The site on this ACT domain-containing protein asks an antibody to solve two chemical problems together: cover the aromatic and aliphatic side chains exposed on a set of strands, and accommodate the charged and hydroxyl groups among and around them.

Target sequence: MTVQQLSVFIENKAGTLLKVLELLKEAKIQLIASTIADTVEYGIYRIICSEPMRAYNTLKEANISVALSDVFALTLDNQVGRAADAIKIFSDAKIGITYMYSFLLGDKGILIFRTDNPDRAREVIILNNLSFVADKDLSSLI

Starting antibody Fv: VH: QITLKESGPTLVKPTQTLTLTCTFSGFSVDDVEVAVSWIRQPPGKALEWLALIFWVDKVINNPSLKSRLTVTKDTSKNQVVLTMTNMDPVDTATYYCARGDIIFGFDYWGQGTLVTVSS VL: DIQMTQSPSSLSTSVGDRVTITCRASQGVSNKLAWYQQKPGKAPKLLIYEATFLQSGVASRFSGSGSGTDFTFTISSLQPEDVATYFCQQYYYTPFTFGQGTKLEIK

Folding the sequences together gives this model.
Amino acid sequence: MTVQQLSVFIENKAGTLLKVLELLKEAKIQLIASTIADTVEYGIYRIICSEPMRAYNTLKEANISVALSDVFALTLDNQVGRAADAIKIFSDAKIGITYMYSFLLGDKGILIFRTDNPDRAREVIILNNLSFVADKDLSSLI
Amino acid sequence: QITLKESGPTLVKPTQTLTLTCTFSGFSVDDVEVAVSWIRQPPGKALEWLALIFWVDKVINNPSLKSRLTVTKDTSKNQVVLTMTNMDPVDTATYYCARGDIIFGFDYWGQGTLVTVSS
Amino acid sequence: DIQMTQSPSSLSTSVGDRVTITCRASQGVSNKLAWYQQKPGKAPKLLIYEATFLQSGVASRFSGSGSGTDFTFTISSLQPEDVATYFCQQYYYTPFTFGQGTKLEIK
Repeated sequence: MTVQQLSVFIENKAGTLLKVLELLKEAKIQLIASTIADTVEYGIYRIICSEPMRAYNTLKEANISVALSDVFALTLDNQVGRAADAIKIFSDAKIGITYMYSFLLGDKGILIFRTDNPDRAREVIILNNLSFVADKDLSSLI
Repeated sequence: QITLKESGPTLVKPTQTLTLTCTFSGFSVDDVEVAVSWIRQPPGKALEWLALIFWVDKVINNPSLKSRLTVTKDTSKNQVVLTMTNMDPVDTATYYCARGDIIFGFDYWGQGTLVTVSS
Repeated sequence: DIQMTQSPSSLSTSVGDRVTITCRASQGVSNKLAWYQQKPGKAPKLLIYEATFLQSGVASRFSGSGSGTDFTFTISSLQPEDVATYFCQQYYYTPFTFGQGTKLEIK
């Protein structure tokens, strides 16, 4: 029920971000979605891509500070309010969401999130029969 | 349950080097996007941020203290270590470690350890 | 460095009163502003993050508002357990900097 996310430490934001995008382009790794959380002097660029391990190795070899981690990925249909319904389920279970972002992949909405209690989040996903994706599912949708 | 605990000497003589260790429970020092800071508070004064170490081992130091500070991470012990050289009586403070990230600021703090610098 | 100026430096008021503390940054810090409570001999406790959001497990009588340079912290109805020193902190620019604190007492 998780996908691999790259978390890239960005300093000198414009220069580092461009270098990361150029490296992924040269390696022919497709960017599926990304978001950035930043301050003035540094940020975290979060990437969902077609080949996360190869992307990780490519960036590490270029001395980019990067880590891989698993993030939860829910599928939502394109009906209004579906993200709010999903978030309410976790809120009612008193599970904190550290951050989230969403994107469309084909005709499906994908909600990516990280949580303060991943074991409980897994239980809540199962108990509420929530629809989720894994890395292999992402590659089949590209 | 997330906890942090500072350990190290409580009394240091001027010119000596201080080494403090922060030990974590309930999370890993390598958890992605996590950062750990050292922060101090002189008696009756404002908090002063000293340094930050990210999960990717990148360190940012307070520029006013940069030449005196070293922050390292020991993943096998789930610890972060602060080393501060050339201690002076003005460095007398309670030293905290704290977990933070770019969204929450410092959401979990250790109990603090008072370090007194005197002859 | 970003200077964080709190007002007032101390405050004495009654249980049930509304408490307001302000914090001004010397330049804009976006919404990267936190409020902490610190009781004597204890570590700071995060109350408010990103200027307006209540940390998990924190009582709803605490709130924050503002952005950029001017920020406000409010206790809607003061309780006896709220006696503490309160700090603002910006985390937009390094070095991260704290206000000098506001000591809150009950008369």

All structures and outcomes here come from computational prediction, with no experiment behind them. Residues are numbered sequentially along each chain, without an antibody numbering scheme.

In the starting design, the first running best, CDR-H2 lies against target F9, Y42 and I44, while heavy-chain E33 forms a salt bridge with target R46. CDR-H3 and CDR-L3 meet the target stretch from A37 to Y42.

## Candidate 1: an amide and a hydroxyl

Heavy-chain V56->N with light-chain F96->Y is predicted to be tolerated, and the running best stays. Like valine, the asparagine rests against target F9, and it turns a packing contact with target S65 into a hydrogen bond. Either light-chain ring only grazes target Y42. Heavy-chain E33 loses its hydrogen bond to target Q5, which may offset the new one.

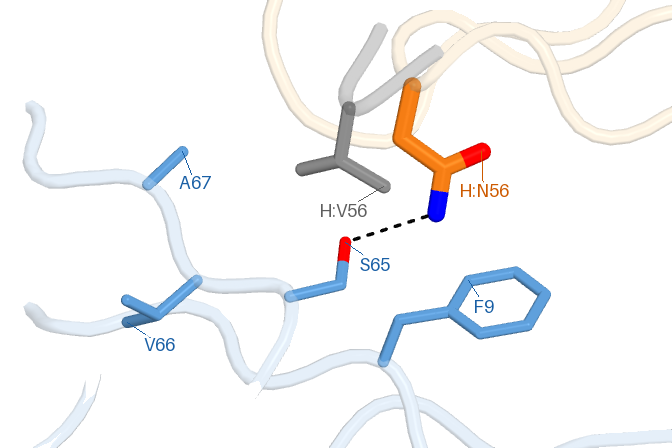
Heavy-chain V56->N, with the old side chain in gray, the new one in orange, and target F9, S65, V66 and A67 in blue. Dashes in these pictures mark polar contacts in a single prediction; some don't hold up in repeat predictions, and the text doesn't count them.

## Candidate 2: moving a negative charge

With heavy-chain E33->V and I102->E, the antibody is predicted to bind worse, and both are dropped. Valine touches target R114 but cannot reproduce the glutamate's salt bridge to target R46 or its hydrogen bonds to Q5, S7 and Y99. The new glutamate at 102 makes only glancing contacts, where isoleucine sits against target A37, D38, T39 and Y42. Either loss could contribute.

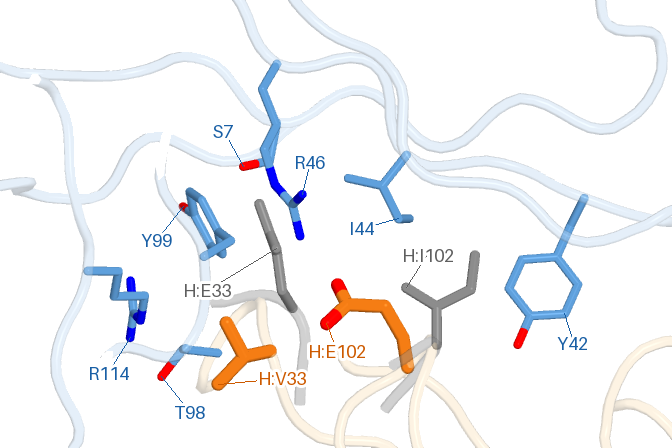
Heavy-chain E33->V and I102->E among target residues including S7, Y42, R46 and R114.

## Candidate 3: threonine and arginine

Heavy-chain V32->T and I102->R rank level with the running best and are not kept. Threonine preserves valine's packing against target A67 and S69 and adds hydrogen bonds with target R114 and the L68 backbone. Arginine leaves the isoleucine's patch for target T98 and Y99, while heavy-chain E33 and D101 gain salt bridges to target R114. The interface appears to trade one set of contacts for a comparable one.

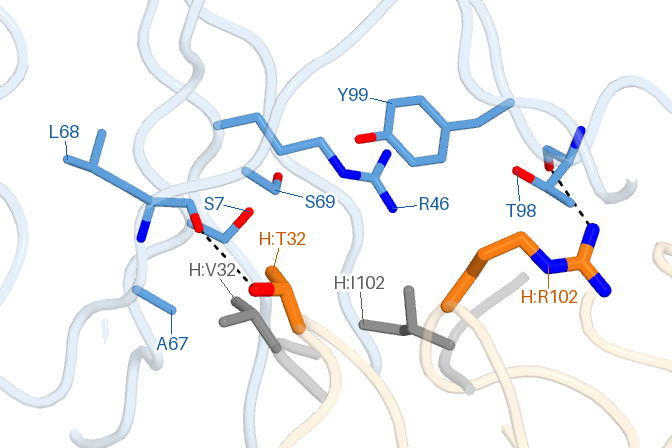
Heavy-chain V32->T and I102->R near target A67, L68, S69, T98 and Y99, with the old binder overlaid on the new pose.

## Candidate 4: alanine and tryptophan

The heavy-chain pair V36->A and F54->W is predicted to be harmless, without displacing the running best. Position 36 has no stable contact with the target in either form. Tryptophan covers target F9 and Y42 as phenylalanine does. Elsewhere, heavy-chain W55 reaches target S7, and light-chain Y92 loses its backbone hydrogen bond with target V40.

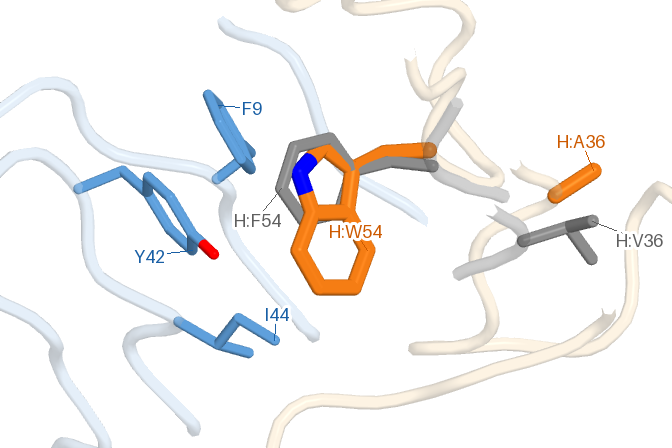
Heavy-chain F54->W and V36->A, shown with target F9, Y42 and I44.

## Candidate 5: leucine in CDR-H1

Combining heavy-chain E33->L with light-chain F96->Y gives a large predicted loss, and the pair is discarded. The complex cannot be modelled reliably, so there are no new contacts to read. Since the light-chain mutation is tolerated in candidate 1, suspicion falls on leucine, which can neither pair with target R46 nor accept hydrogen bonds through its side chain.

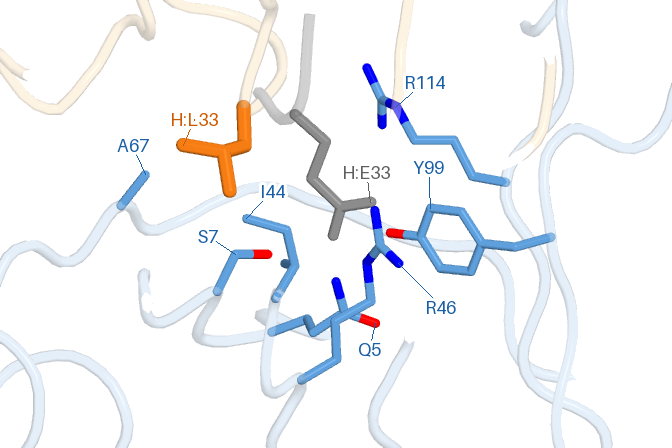
Heavy-chain E33->L, shown with target Q5, S7, I44, R46 and Y99.

## Candidate 6: exchanging tyrosine and isoleucine

Heavy-chain I102->Y and light-chain Y93->I are predicted to bind about as well as the running best, which stands. The new tyrosine retains contact with target A37 and T39 and hydrogen bonds to R46. The new isoleucine still lies against target V40 and also reaches E41. Light-chain Y92, however, loses its packing with target T39 and its backbone bond with V40, possibly cancelling those additions.

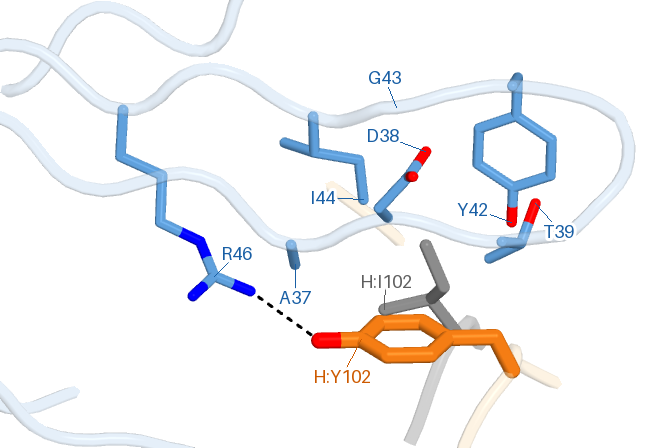
Heavy-chain I102->Y beside target A37, T39, Y42, I44 and R46.

## Candidate 7: methionine and tryptophan

Heavy-chain V34->M with F54->W is predicted to be neutral and is not carried forward. Neither valine nor methionine at 34 engages the target steadily. As in candidate 4, the larger ring at 54 keeps the same partners, target F9 and Y42, and neighbouring heavy-chain W55 picks up target S7.

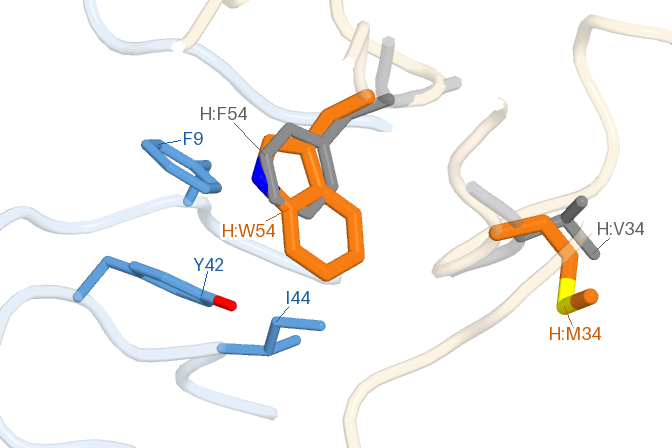
Heavy-chain F54->W and V34->M, with target F9, Y42 and I44.

## Candidate 8: the base of CDR-H3

Heavy-chain D107->M plus light-chain F96->Y leaves the ranking essentially unchanged, so the starting design remains the running best. Heavy-chain position 107 makes no lasting target contact before or after, and the light-chain ring again just brushes target Y42. The hydrogen bond from heavy-chain E33 to target Q5 disappears without evident cost.

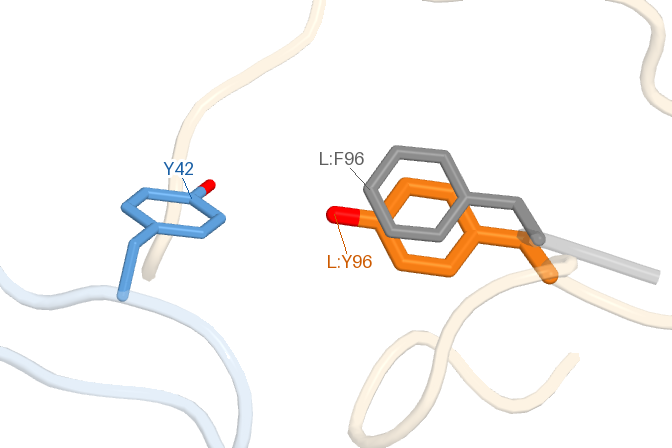
Light-chain F96->Y next to target Y42.

## Candidate 9: replacing two isoleucines

With heavy-chain I60->Y and I103->N, the antibody is predicted to bind better and becomes the running best. Isoleucine at 60 touches only target Y42, whereas tyrosine spans target F9 and Y42 and hydrogen bonds to E11. A ring tipped with a hydroxyl plausibly suits this aromatic patch with its acidic edge. Heavy-chain position 103 makes only faint contacts either way, though its contribution cannot be separated. Heavy-chain E33 again lets go of target Q5.

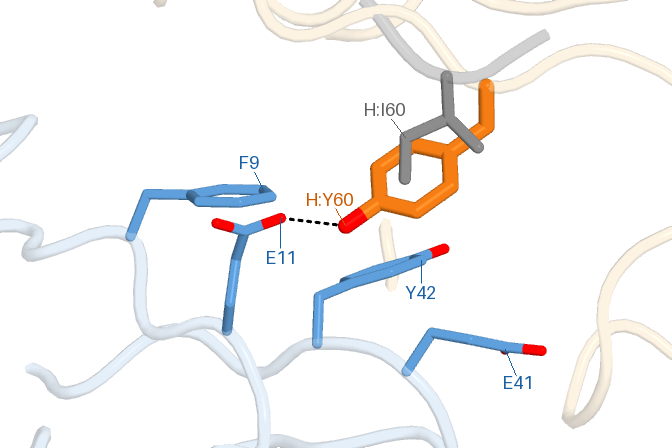
Heavy-chain I60->Y with target F9, E11, E41 and Y42.

## Candidate 10: proline and glycine

Heavy-chain V32->P and I102->G are predicted to be tolerated, leaving candidate 9 as the running best. Proline holds valine's place against target A67 and S69, and its backbone hydrogen bonds to target R114. Glycine gives up the isoleucine's broad packing, and heavy-chain F104 leaves target T98. Hydrogen bonds regained by heavy-chain E33 with target Q5 and Y99 may help compensate.

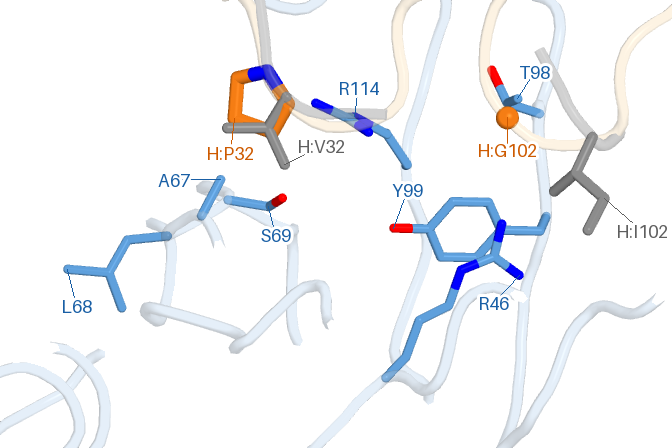
Heavy-chain I102->G and V32->P near target R46, A67, S69, Y99 and R114, with the old binder overlaid on the new pose.

## Candidate 11: proline and phenylalanine

Pairing heavy-chain V32->P with Y60->F brings neither a predicted gain nor a loss, and is not kept. Proline again matches valine against target A67 and S69. Phenylalanine lies against target E41 and Y42, without the tyrosine's contact with F9 or hydrogen bond to E11. That bond therefore seems dispensable, at least in this pairing.

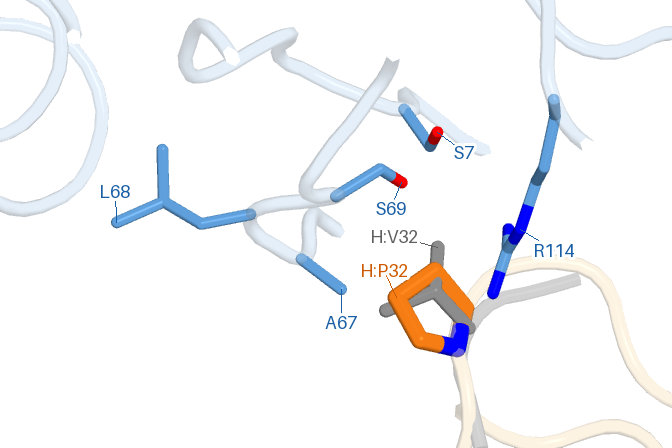
Heavy-chain V32->P with target S7, A67, L68, S69 and R114.

## Candidate 12: two rings in CDR-H2

Heavy-chain W55->Q with Y60->I ranks far lower, and candidate 9 stays. Tryptophan at 55 covers target F9 and I44, while glutamine merely skims target V66. Isoleucine at 60 hardly reaches target E41 and Y42. Heavy-chain V56 also loses target F9, and heavy-chain I102 loses target I44. A new salt bridge from heavy-chain D31 to target R114 does not rescue the candidate. Uncovering the hydrophobic patch is the likely cause, with each mutation's share unknown.

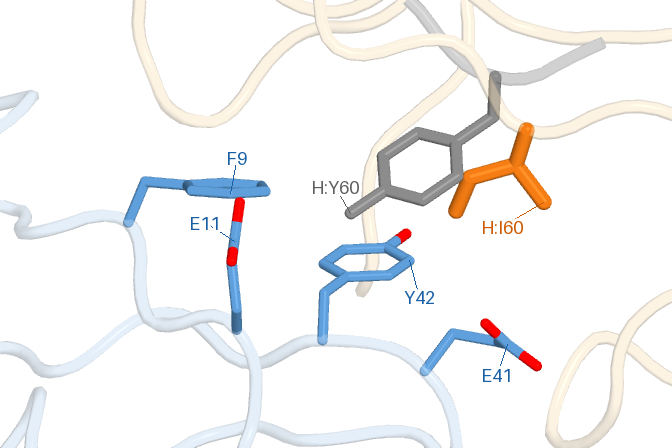
Heavy-chain Y60->I with target F9, E11, E41 and Y42.

## Candidate 13: a tryptophan in each chain

Heavy-chain F54->W and light-chain Y93->W are predicted to be advantageous, and both enter the running best. The partners do not change: target F9 and Y42 for the heavy-chain ring, target V40 for the light-chain ring. Heavy-chain K58 adds packing against target E11, but the contacts do little to explain the result. The neutral outcomes of candidates 4 and 7 hint that the light-chain tryptophan or the combination matters, although those candidates have a different background.

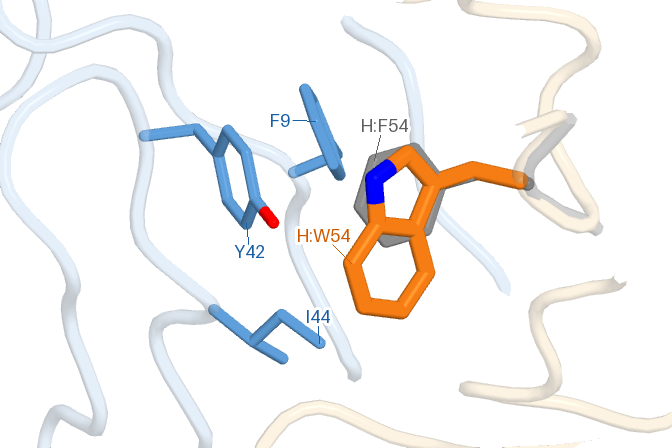
Heavy-chain F54->W beside target F9, Y42 and I44.

## Candidate 14: replacing two phenylalanines

Heavy-chain F104->R with light-chain F96->H is a predicted gain, and both are carried forward. Arginine preserves the phenylalanine's packing against target T98, hydrogen bonds to it, and forms a salt bridge with target D116. Histidine, like the ring it replaces, only grazes target Y42, and heavy-chain W55 gains contact with target S7. Arginine's long stem and charged tip offer the most plausible explanation, though the mutation is not tested alone.

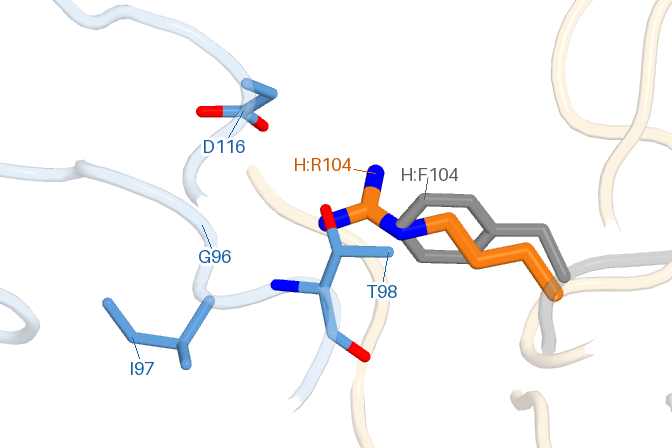
Heavy-chain F104->R with target G96, I97, T98 and D116.

## The resulting design and what the target wants

Candidate 14 is the overall best and is predicted to bind far better than the starting design. It carries heavy-chain F54->W, I60->Y, I103->N and F104->R, with light-chain Y93->W and F96->H.

Its sequence: VH: QITLKESGPTLVKPTQTLTLTCTFSGFSVDDVEVAVSWIRQPPGKALEWLALIWWVDKVYNNPSLKSRLTVTKDTSKNQVVLTMTNMDPVDTATYYCARGDINRGFDYWGQGTLVTVSS VL: DIQMTQSPSSLSTSVGDRVTITCRASQGVSNKLAWYQQKPGKAPKLLIYEATFLQSGVASRFSGSGSGTDFTFTISSLQPEDVATYFCQQYYWTPHTFGQGTKLEIK

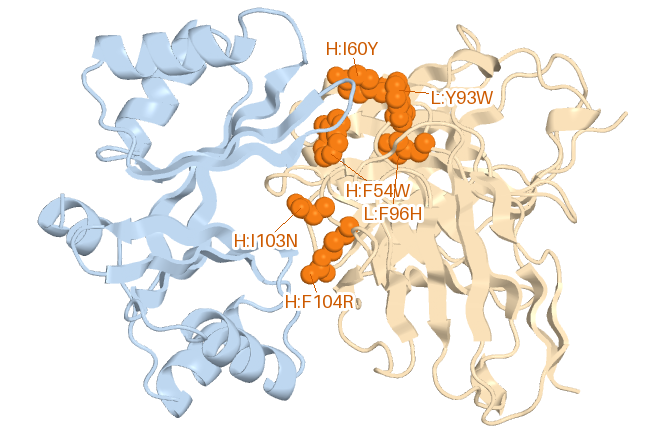
The whole final complex, with the target in pale blue, the binder in pale orange, and side chains that differ from the start as orange spheres.

In this confidently modelled interface, heavy-chain W54, W55 and Y60 together cover target F9, Y42 and I44, and the predictions favor aromatic side chains at these positions. Phenylalanine appears able to stand in at 60. Beside that patch, they favor glutamate at heavy-chain 33, paired with target R46 and hydrogen bonded to target S7.

Around the edge, the favored design matches charges, with heavy-chain K58 facing target E11 and heavy-chain R104 facing target D116. Heavy-chain N103 now hydrogen bonds to target R46. Light-chain Y92 and W93 lay their rings against target V40, while light-chain T94 hydrogen bonds to target E41. Heavy-chain 32 and 102 accept quite varied side chains in the pairs tried, with no predicted gain.

The combinations to avoid are those that put an aliphatic residue at heavy-chain 33 or strip the rings from heavy-chain 55 and 60 together. Overall, the predictions favor a binder that keeps the hydrophobic patch under aromatic cover and gives the neighbouring charges complementary partners.